A nanobody against a bacterial S4 domain protein

The target is a bacterial RNA-binding S4 domain-containing protein.

Target sequence: MQFKLDGEEFITLQSLLKVAGLSDTGGGAKVAITGGEVKVDGEVELRRGKKIRAGQKVSFAGEEIEVLA

Starting nanobody, numbered sequentially along the chain: QVQLQESGGGLVQAGGSLRLSCTASGRTDSIDIMGWFRQAPGKEREFVATVLTFDGDTDYADSVKGRFTISRDNAKNTVYLQMNSLKPEDTAVYYCAAGEYYGGRRPSRFQYWGQGTQVTVSS

Every structure and outcome described here comes from calculation, and none from a binding experiment.

The first variant, Tyr101His in CDR3 of the nanobody, leaves the prediction essentially unchanged. The starting design cannot be placed reliably on the target, so there are no earlier contacts to compare. The smaller, more polar histidine rests against Ser15 and Val19 in a target helix, but this brings no clear advantage. The starting design remains the template, the sequence on which the next variant is built and against which it is judged.

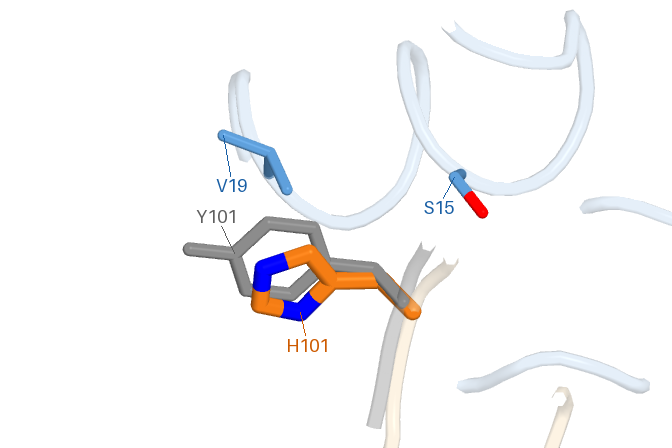
Tyr101His near target Ser15 and Val19, with the old side chain in gray, the new one in orange and the target's residues in blue. Here and below, any dashes link polar atoms that lie close in one sampled model; the description keeps to bonds found in a majority of the models.

Phe54Tyr, in CDR2, is likewise neutral in the calculation. The replacement adds a hydroxyl group to the ring, and with it the capacity to form hydrogen bonds. The binding geometry stays uncertain, however, and the template is unchanged.

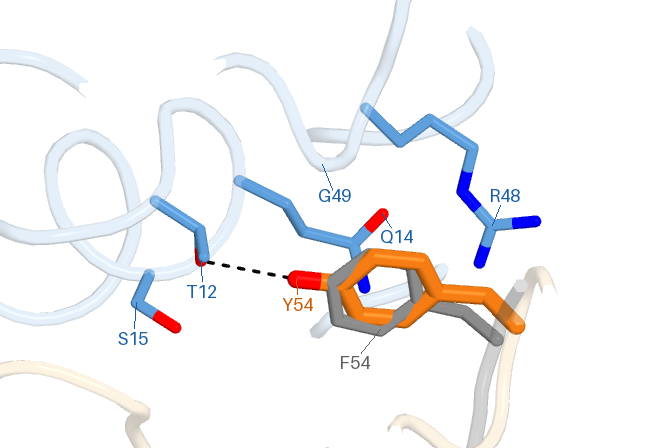
Phe54Tyr, shown with target Thr12, Gln14, Ser15, Arg48 and Gly49.

Ile33Val + Phe54Tyr gives a predicted gain. The nanobody now settles into a defined position, with Tyr54 hydrogen-bonded to target Thr12 and lying against target Gln14, Arg48 and Gly49. Val33, in CDR1, makes no lasting contact with the target. Since the tyrosine alone made no difference, the shorter side chain at 33 probably contributes indirectly, perhaps by changing how the loops sit, although it is not tested by itself. This variant becomes the template.

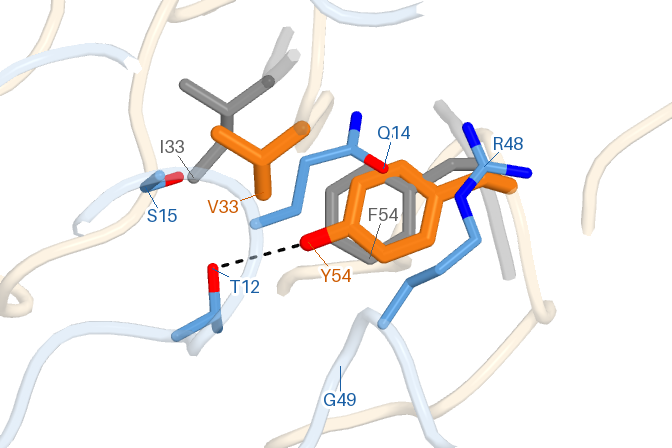
Ile33Val + Phe54Tyr, shown with target Thr12, Gln14, Ser15, Arg48 and Gly49.

Tyr54Glu + Arg106Ala is expected to hurt. The first replacement removes the ring that lies against target Arg48 and Gly49. The second removes a CDR3 arginine that forms a salt bridge with target Glu8 and a hydrogen bond to the backbone of target Asp6. The model no longer finds a dependable arrangement of the two proteins, and either change could be responsible.

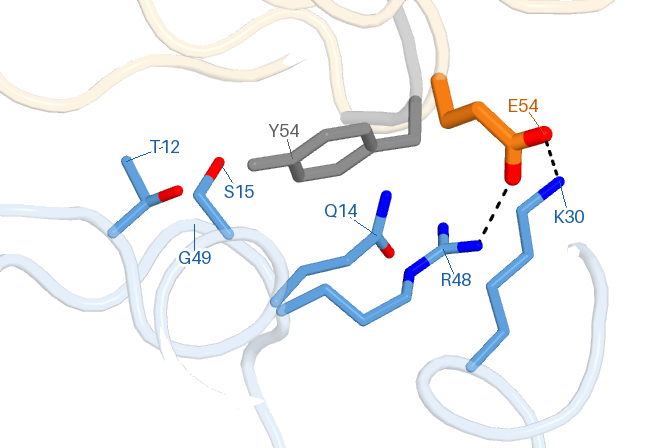
The Tyr54Glu replacement, shown with target Thr12, Gln14, Ser15, Lys30, Arg48 and Gly49.

For Asp57Ser + Gly104Pro the result is a large predicted loss. In the template, Asp57 of CDR2 pairs with target Arg47, and Gly104 of CDR3 makes a main-chain hydrogen bond with target Phe10. Serine lacks the charge for the first interaction, while proline has no amide hydrogen and restricts the shape of the backbone. The complex becomes ill defined, and the damage cannot be divided between the two replacements.

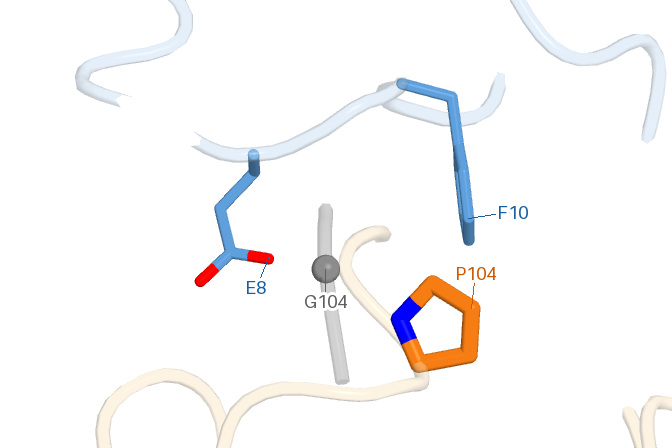
Gly104Pro near target Glu8 and Phe10, with the variant laid onto the earlier design's pose.

The calculation disfavors Asp55Ala + Tyr102Phe. Asp55, in CDR2, is hydrogen-bonded to the backbone of target Gly49, a bond that an alanine side chain cannot make. Tyr102, in CDR3, lies against target Phe10 and Thr12 and uses its main chain to bond with Thr12 and Ser15. Phenylalanine could in principle keep those contacts, yet the variant has no trustworthy placement. Which replacement matters more is unresolved.

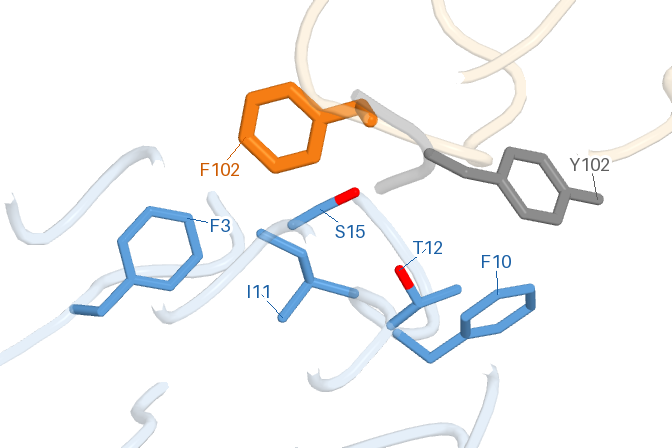
The Tyr102Phe replacement, shown with target Phe3, Phe10, Ile11, Thr12 and Ser15.

Arg106Lys brings a predicted loss. Lysine keeps the positive charge, still bonds to the backbone of target Asp6 and still touches target Glu8, but the salt bridge with Glu8 disappears. Elsewhere, nanobody Asp59 loses its salt bridge with target Lys51, and nanobody Arg109 leaves Glu8. The broad guanidinium group of arginine may be better able to engage a carboxylate and a backbone carbonyl at once, so charge alone does not seem to be enough here.

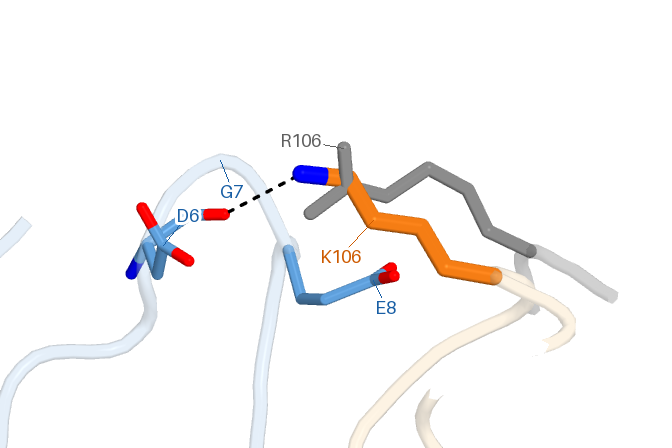
Arg106Lys, shown with target Asp6, Gly7 and Glu8.

Tyr101Asp is favored by the calculation. The tyrosine lies along Ser15, Lys18 and Val19 of the target helix, whereas aspartate keeps the contact with Ser15 and forms a salt bridge with Lys18. Histidine was neutral here in the starting design, which is consistent with the negative charge being the useful feature. Other contacts shift: nanobody Tyr54 trades its hydrogen bond with target Thr12 for one to the backbone of Arg48, and nanobody Asp32 loses its bond to Ser15. The template now takes up Asp101.

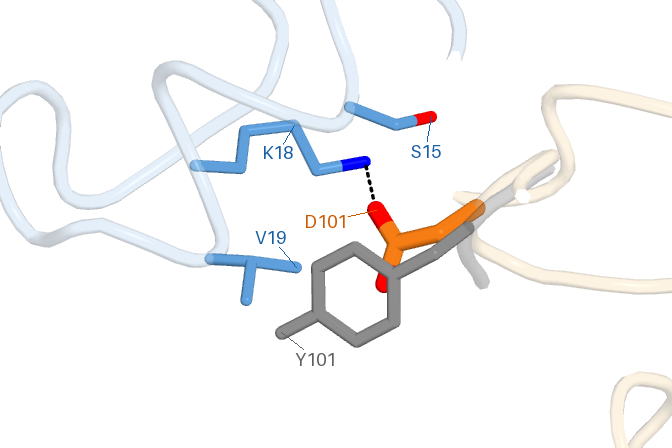
Tyr101Asp, shown with target Ser15, Lys18 and Val19.

Gly103Trp, in CDR3, produces a large predicted gain. Glycine only grazes target Glu8, Phe10 and Ile11. Tryptophan reaches Phe3, Leu5, Ile11 and Val19, a hydrophobic cluster drawn from strand, loop and helix, while also touching Glu8 and hydrogen-bonding to the backbone of Leu5. The indole ring suits such a site because it offers a wide nonpolar surface together with a hydrogen-bond donor, and filling this space is the likely source of the gain. Nearby, nanobody Asp101 comes against target Val19, and nanobody Arg106 bonds to the backbone of target Gly7. Trp103 is carried forward in the template.

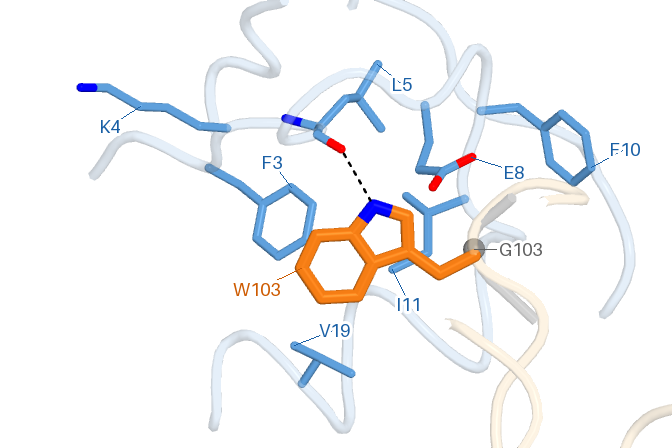
Gly103Trp, shown with target Phe3, Lys4, Leu5, Glu8, Phe10, Ile11 and Val19.

With Asp32Tyr, in CDR1, the predicted outcome hardly moves. Aspartate forms a hydrogen bond with target Gln14 and a salt bridge with target Lys18. Tyrosine instead leans on Thr12 and Gln14 and bonds to Thr12 and the backbone of Arg48, while nanobody Asp101 slips away from target Val19. The exchange appears roughly even, and the template keeps Asp32.

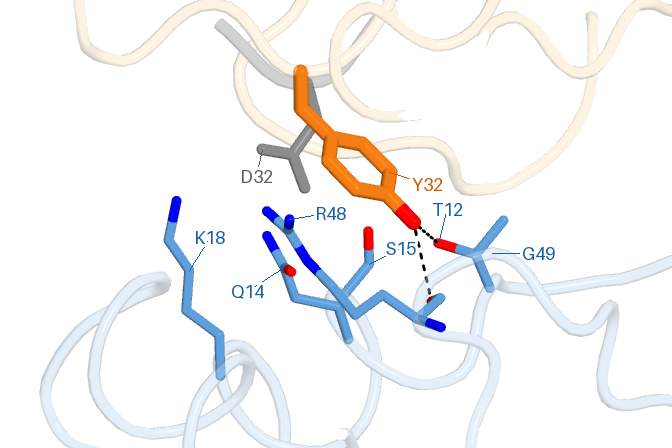
Asp32Tyr, shown with target Thr12, Gln14, Ser15, Lys18, Arg48 and Gly49.

Gly104Ser is strongly disfavored by the calculation. Serine touches and hydrogen-bonds to target Glu8, but the main-chain bond between position 104 and target Phe10 is gone. The neighboring Trp103 also loses its bond to the backbone of target Leu5, and nanobody Tyr54 its bond to target Gly49. Even a small side chain seems to disturb the close approach of the two backbones, and the new polar contact does not compensate.

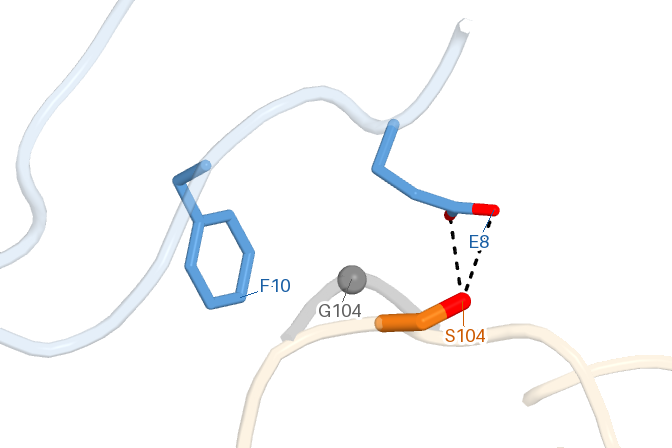
Gly104Ser, shown with target Glu8 and Phe10.

Gly104Ile is also expected to hurt badly. Isoleucine makes contact with target Phe10, but again at the expense of the main-chain hydrogen bond. The interface rearranges: nanobody Asp101 gains bonds to target Thr12, while Tyr54 loses its bonds to the target backbone at Arg48 and Gly49, and Glu100 its bond to target Lys18. Polar and nonpolar side chains both fare poorly at 104, as did the variant containing proline, which suggests that the position needs the small size or backbone freedom of glycine.

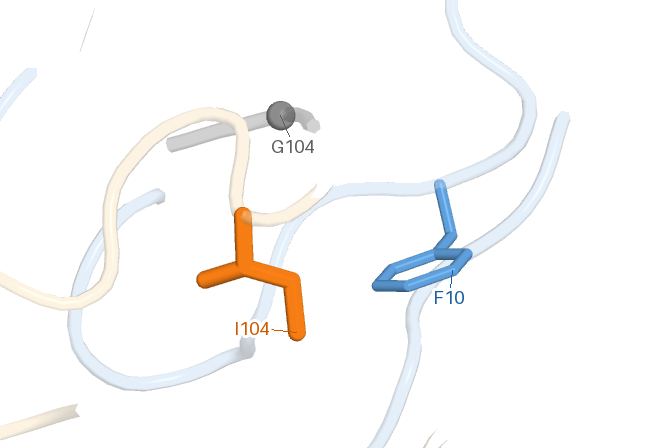
Gly104Ile beside target Phe10, with the old binder laid onto the new pose.

Asp55Glu is expected neither to help nor to hurt. In the current template the aspartate only skims target Gly49. The longer glutamate forms a salt bridge with target Arg47 and bonds to the backbone of Arg48 and Gly49, while nanobody Tyr54 gives up its own bond to Gly49. The contacts look richer than the outcome would suggest and do not fully explain it. The replacement is not adopted.

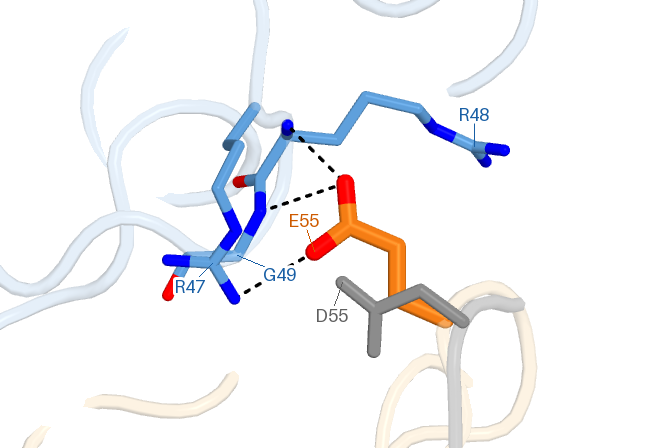
Asp55Glu, shown with target Arg47, Arg48 and Gly49.

A predicted loss follows from Tyr54Ala. The tyrosine covers target Arg48 and Gly49 and is hydrogen-bonded to the backbone of both, whereas alanine retains only a faint contact with Arg48. This single replacement shows that the side chain contributes in the model, probably through both its ring surface and its hydrogen bonding.

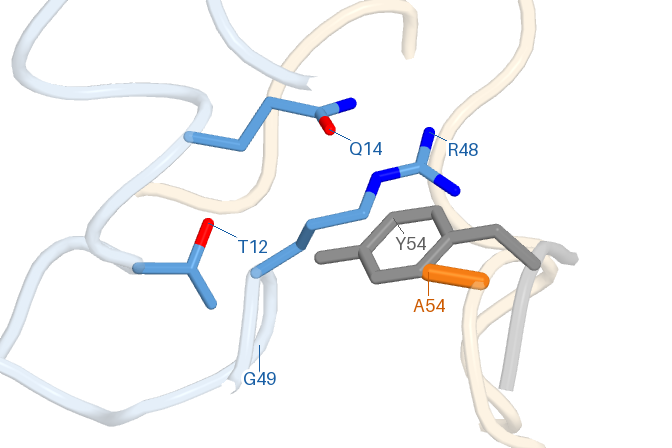
Tyr54Ala, shown with target Thr12, Gln14, Arg48 and Gly49.

Tyr102Trp leads to a large predicted loss. Tryptophan preserves the contacts with target Phe10 and Thr12 and the main-chain bonds to Thr12 and Ser15, and it extends to target Lys51. That lysine switches its salt bridge from nanobody Asp59 to Asp57, nanobody Arg105 comes off Phe10, and Tyr54 loses its bond to target Gly49. The larger ring may crowd its neighbors, although these shifts only partly account for so large an effect.

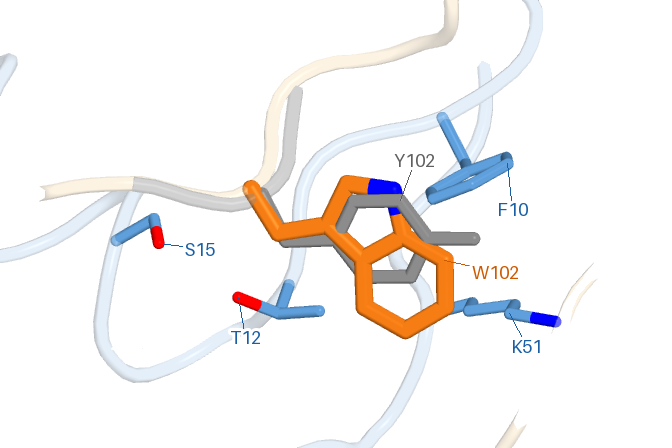
Tyr102Trp, shown with target Phe10, Thr12, Ser15 and Lys51.

The calculation heavily disfavors Asp32Gly + Asp101Tyr. The pair removes both carboxylates that face target Lys18, along with the side chain that bonds to target Gln14, and the nanobody can no longer be positioned with any certainty. The earlier preference for aspartate over tyrosine at 101 probably explains part of this, but the share due to Gly32 is unknown.

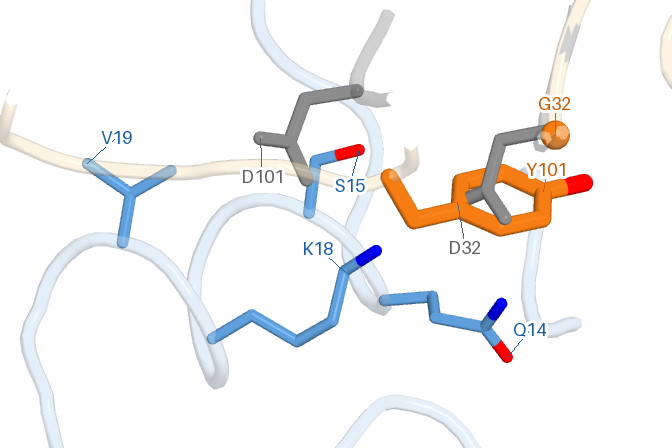
Asp32Gly + Asp101Tyr near target Gln14, Ser15, Lys18 and Val19, with the variant laid onto the earlier design's pose.

Asp32Ser makes no appreciable difference to the prediction. Serine gives up the bonds to target Gln14 and Lys18 and forms no persistent contact of its own. Nanobody Asp101 gains a hydrogen bond to target Ser15, while a few contacts elsewhere in CDR3 lapse. Taken with the tyrosine result, this suggests that the charge at 32 is dispensable while Asp101 is present. The template stays as it is.

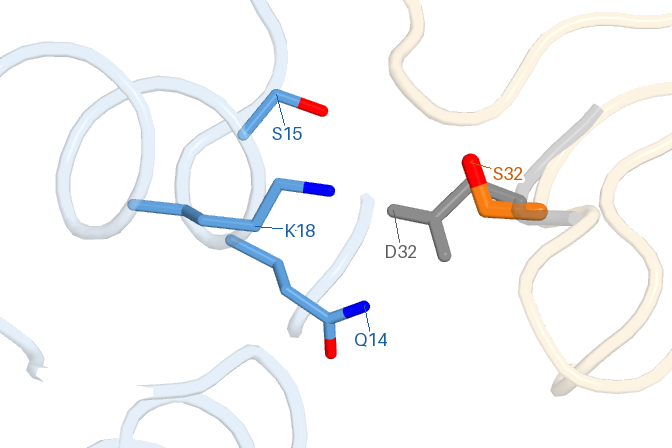
Asp32Ser, shown with target Gln14, Ser15 and Lys18.

Asp101Asn + Trp103Gly is expected to hurt considerably. Asparagine still touches target Ser15, but offers Lys18 a hydrogen bond in place of a salt bridge. Glycine vacates the hydrophobic cluster and loses the bond to the backbone of target Leu5. Given the large gain when tryptophan entered alone, its removal probably accounts for much of the loss, and the effect of asparagine cannot be separated out.

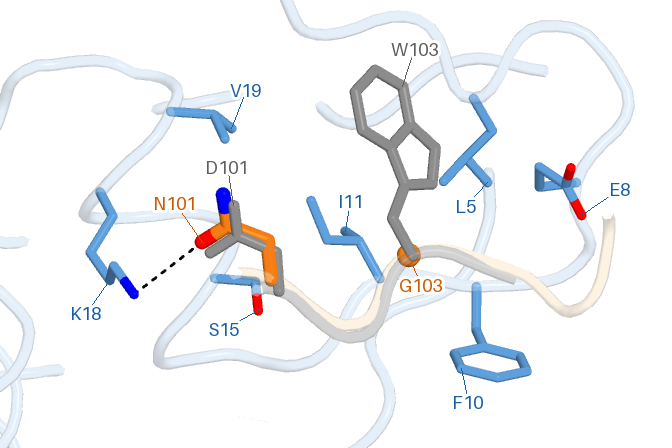
Asp101Asn + Trp103Gly, shown with target Leu5, Glu8, Phe10, Ile11, Ser15, Lys18 and Val19.

The best design overall is Ile33Val + Phe54Tyr + Tyr101Asp + Gly103Trp. It has a well-defined modelled interface and represents a large predicted gain over the starting nanobody.

Final sequence: QVQLQESGGGLVQAGGSLRLSCTASGRTDSIDVMGWFRQAPGKEREFVATVLTYDGDTDYADSVKGRFTISRDNAKNTVYLQMNSLKPEDTAVYYCAAGEDYWGRRPSRFQYWGQGTQVTVSS

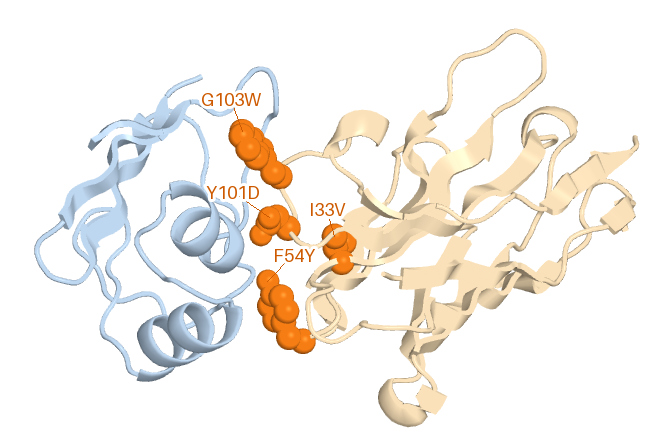
The whole final complex, with the target in pale blue, the binder in pale orange and the side chains that differ from the start as orange spheres.

Against this target, the predictions favor an interface carried mainly by CDR3. Tryptophan at nanobody position 103 fills the site lined by target Phe3, Leu5, Ile11 and Val19. On either side, Tyr102 and Gly104 hold the main chain against target Thr12 and Phe10. Complementary charges flank this core: aspartate at 101 faces target Lys18, and arginine at 106, accompanied by Arg109, meets the acidic loop containing target Asp6 and Glu8. In CDR2, tyrosine at 54, favored together with valine at 33, covers target Arg48 and Gly49, and Asp59 pairs with target Lys51.

The predictions argue against adding a side chain at nanobody position 104, enlarging 102 to tryptophan, cutting back 54 or 103, substituting lysine at 106, or removing both acidic groups that face target Lys18. Positions 32 and 55 tolerate the single replacements tried, but extra contacts there bring no predicted gain.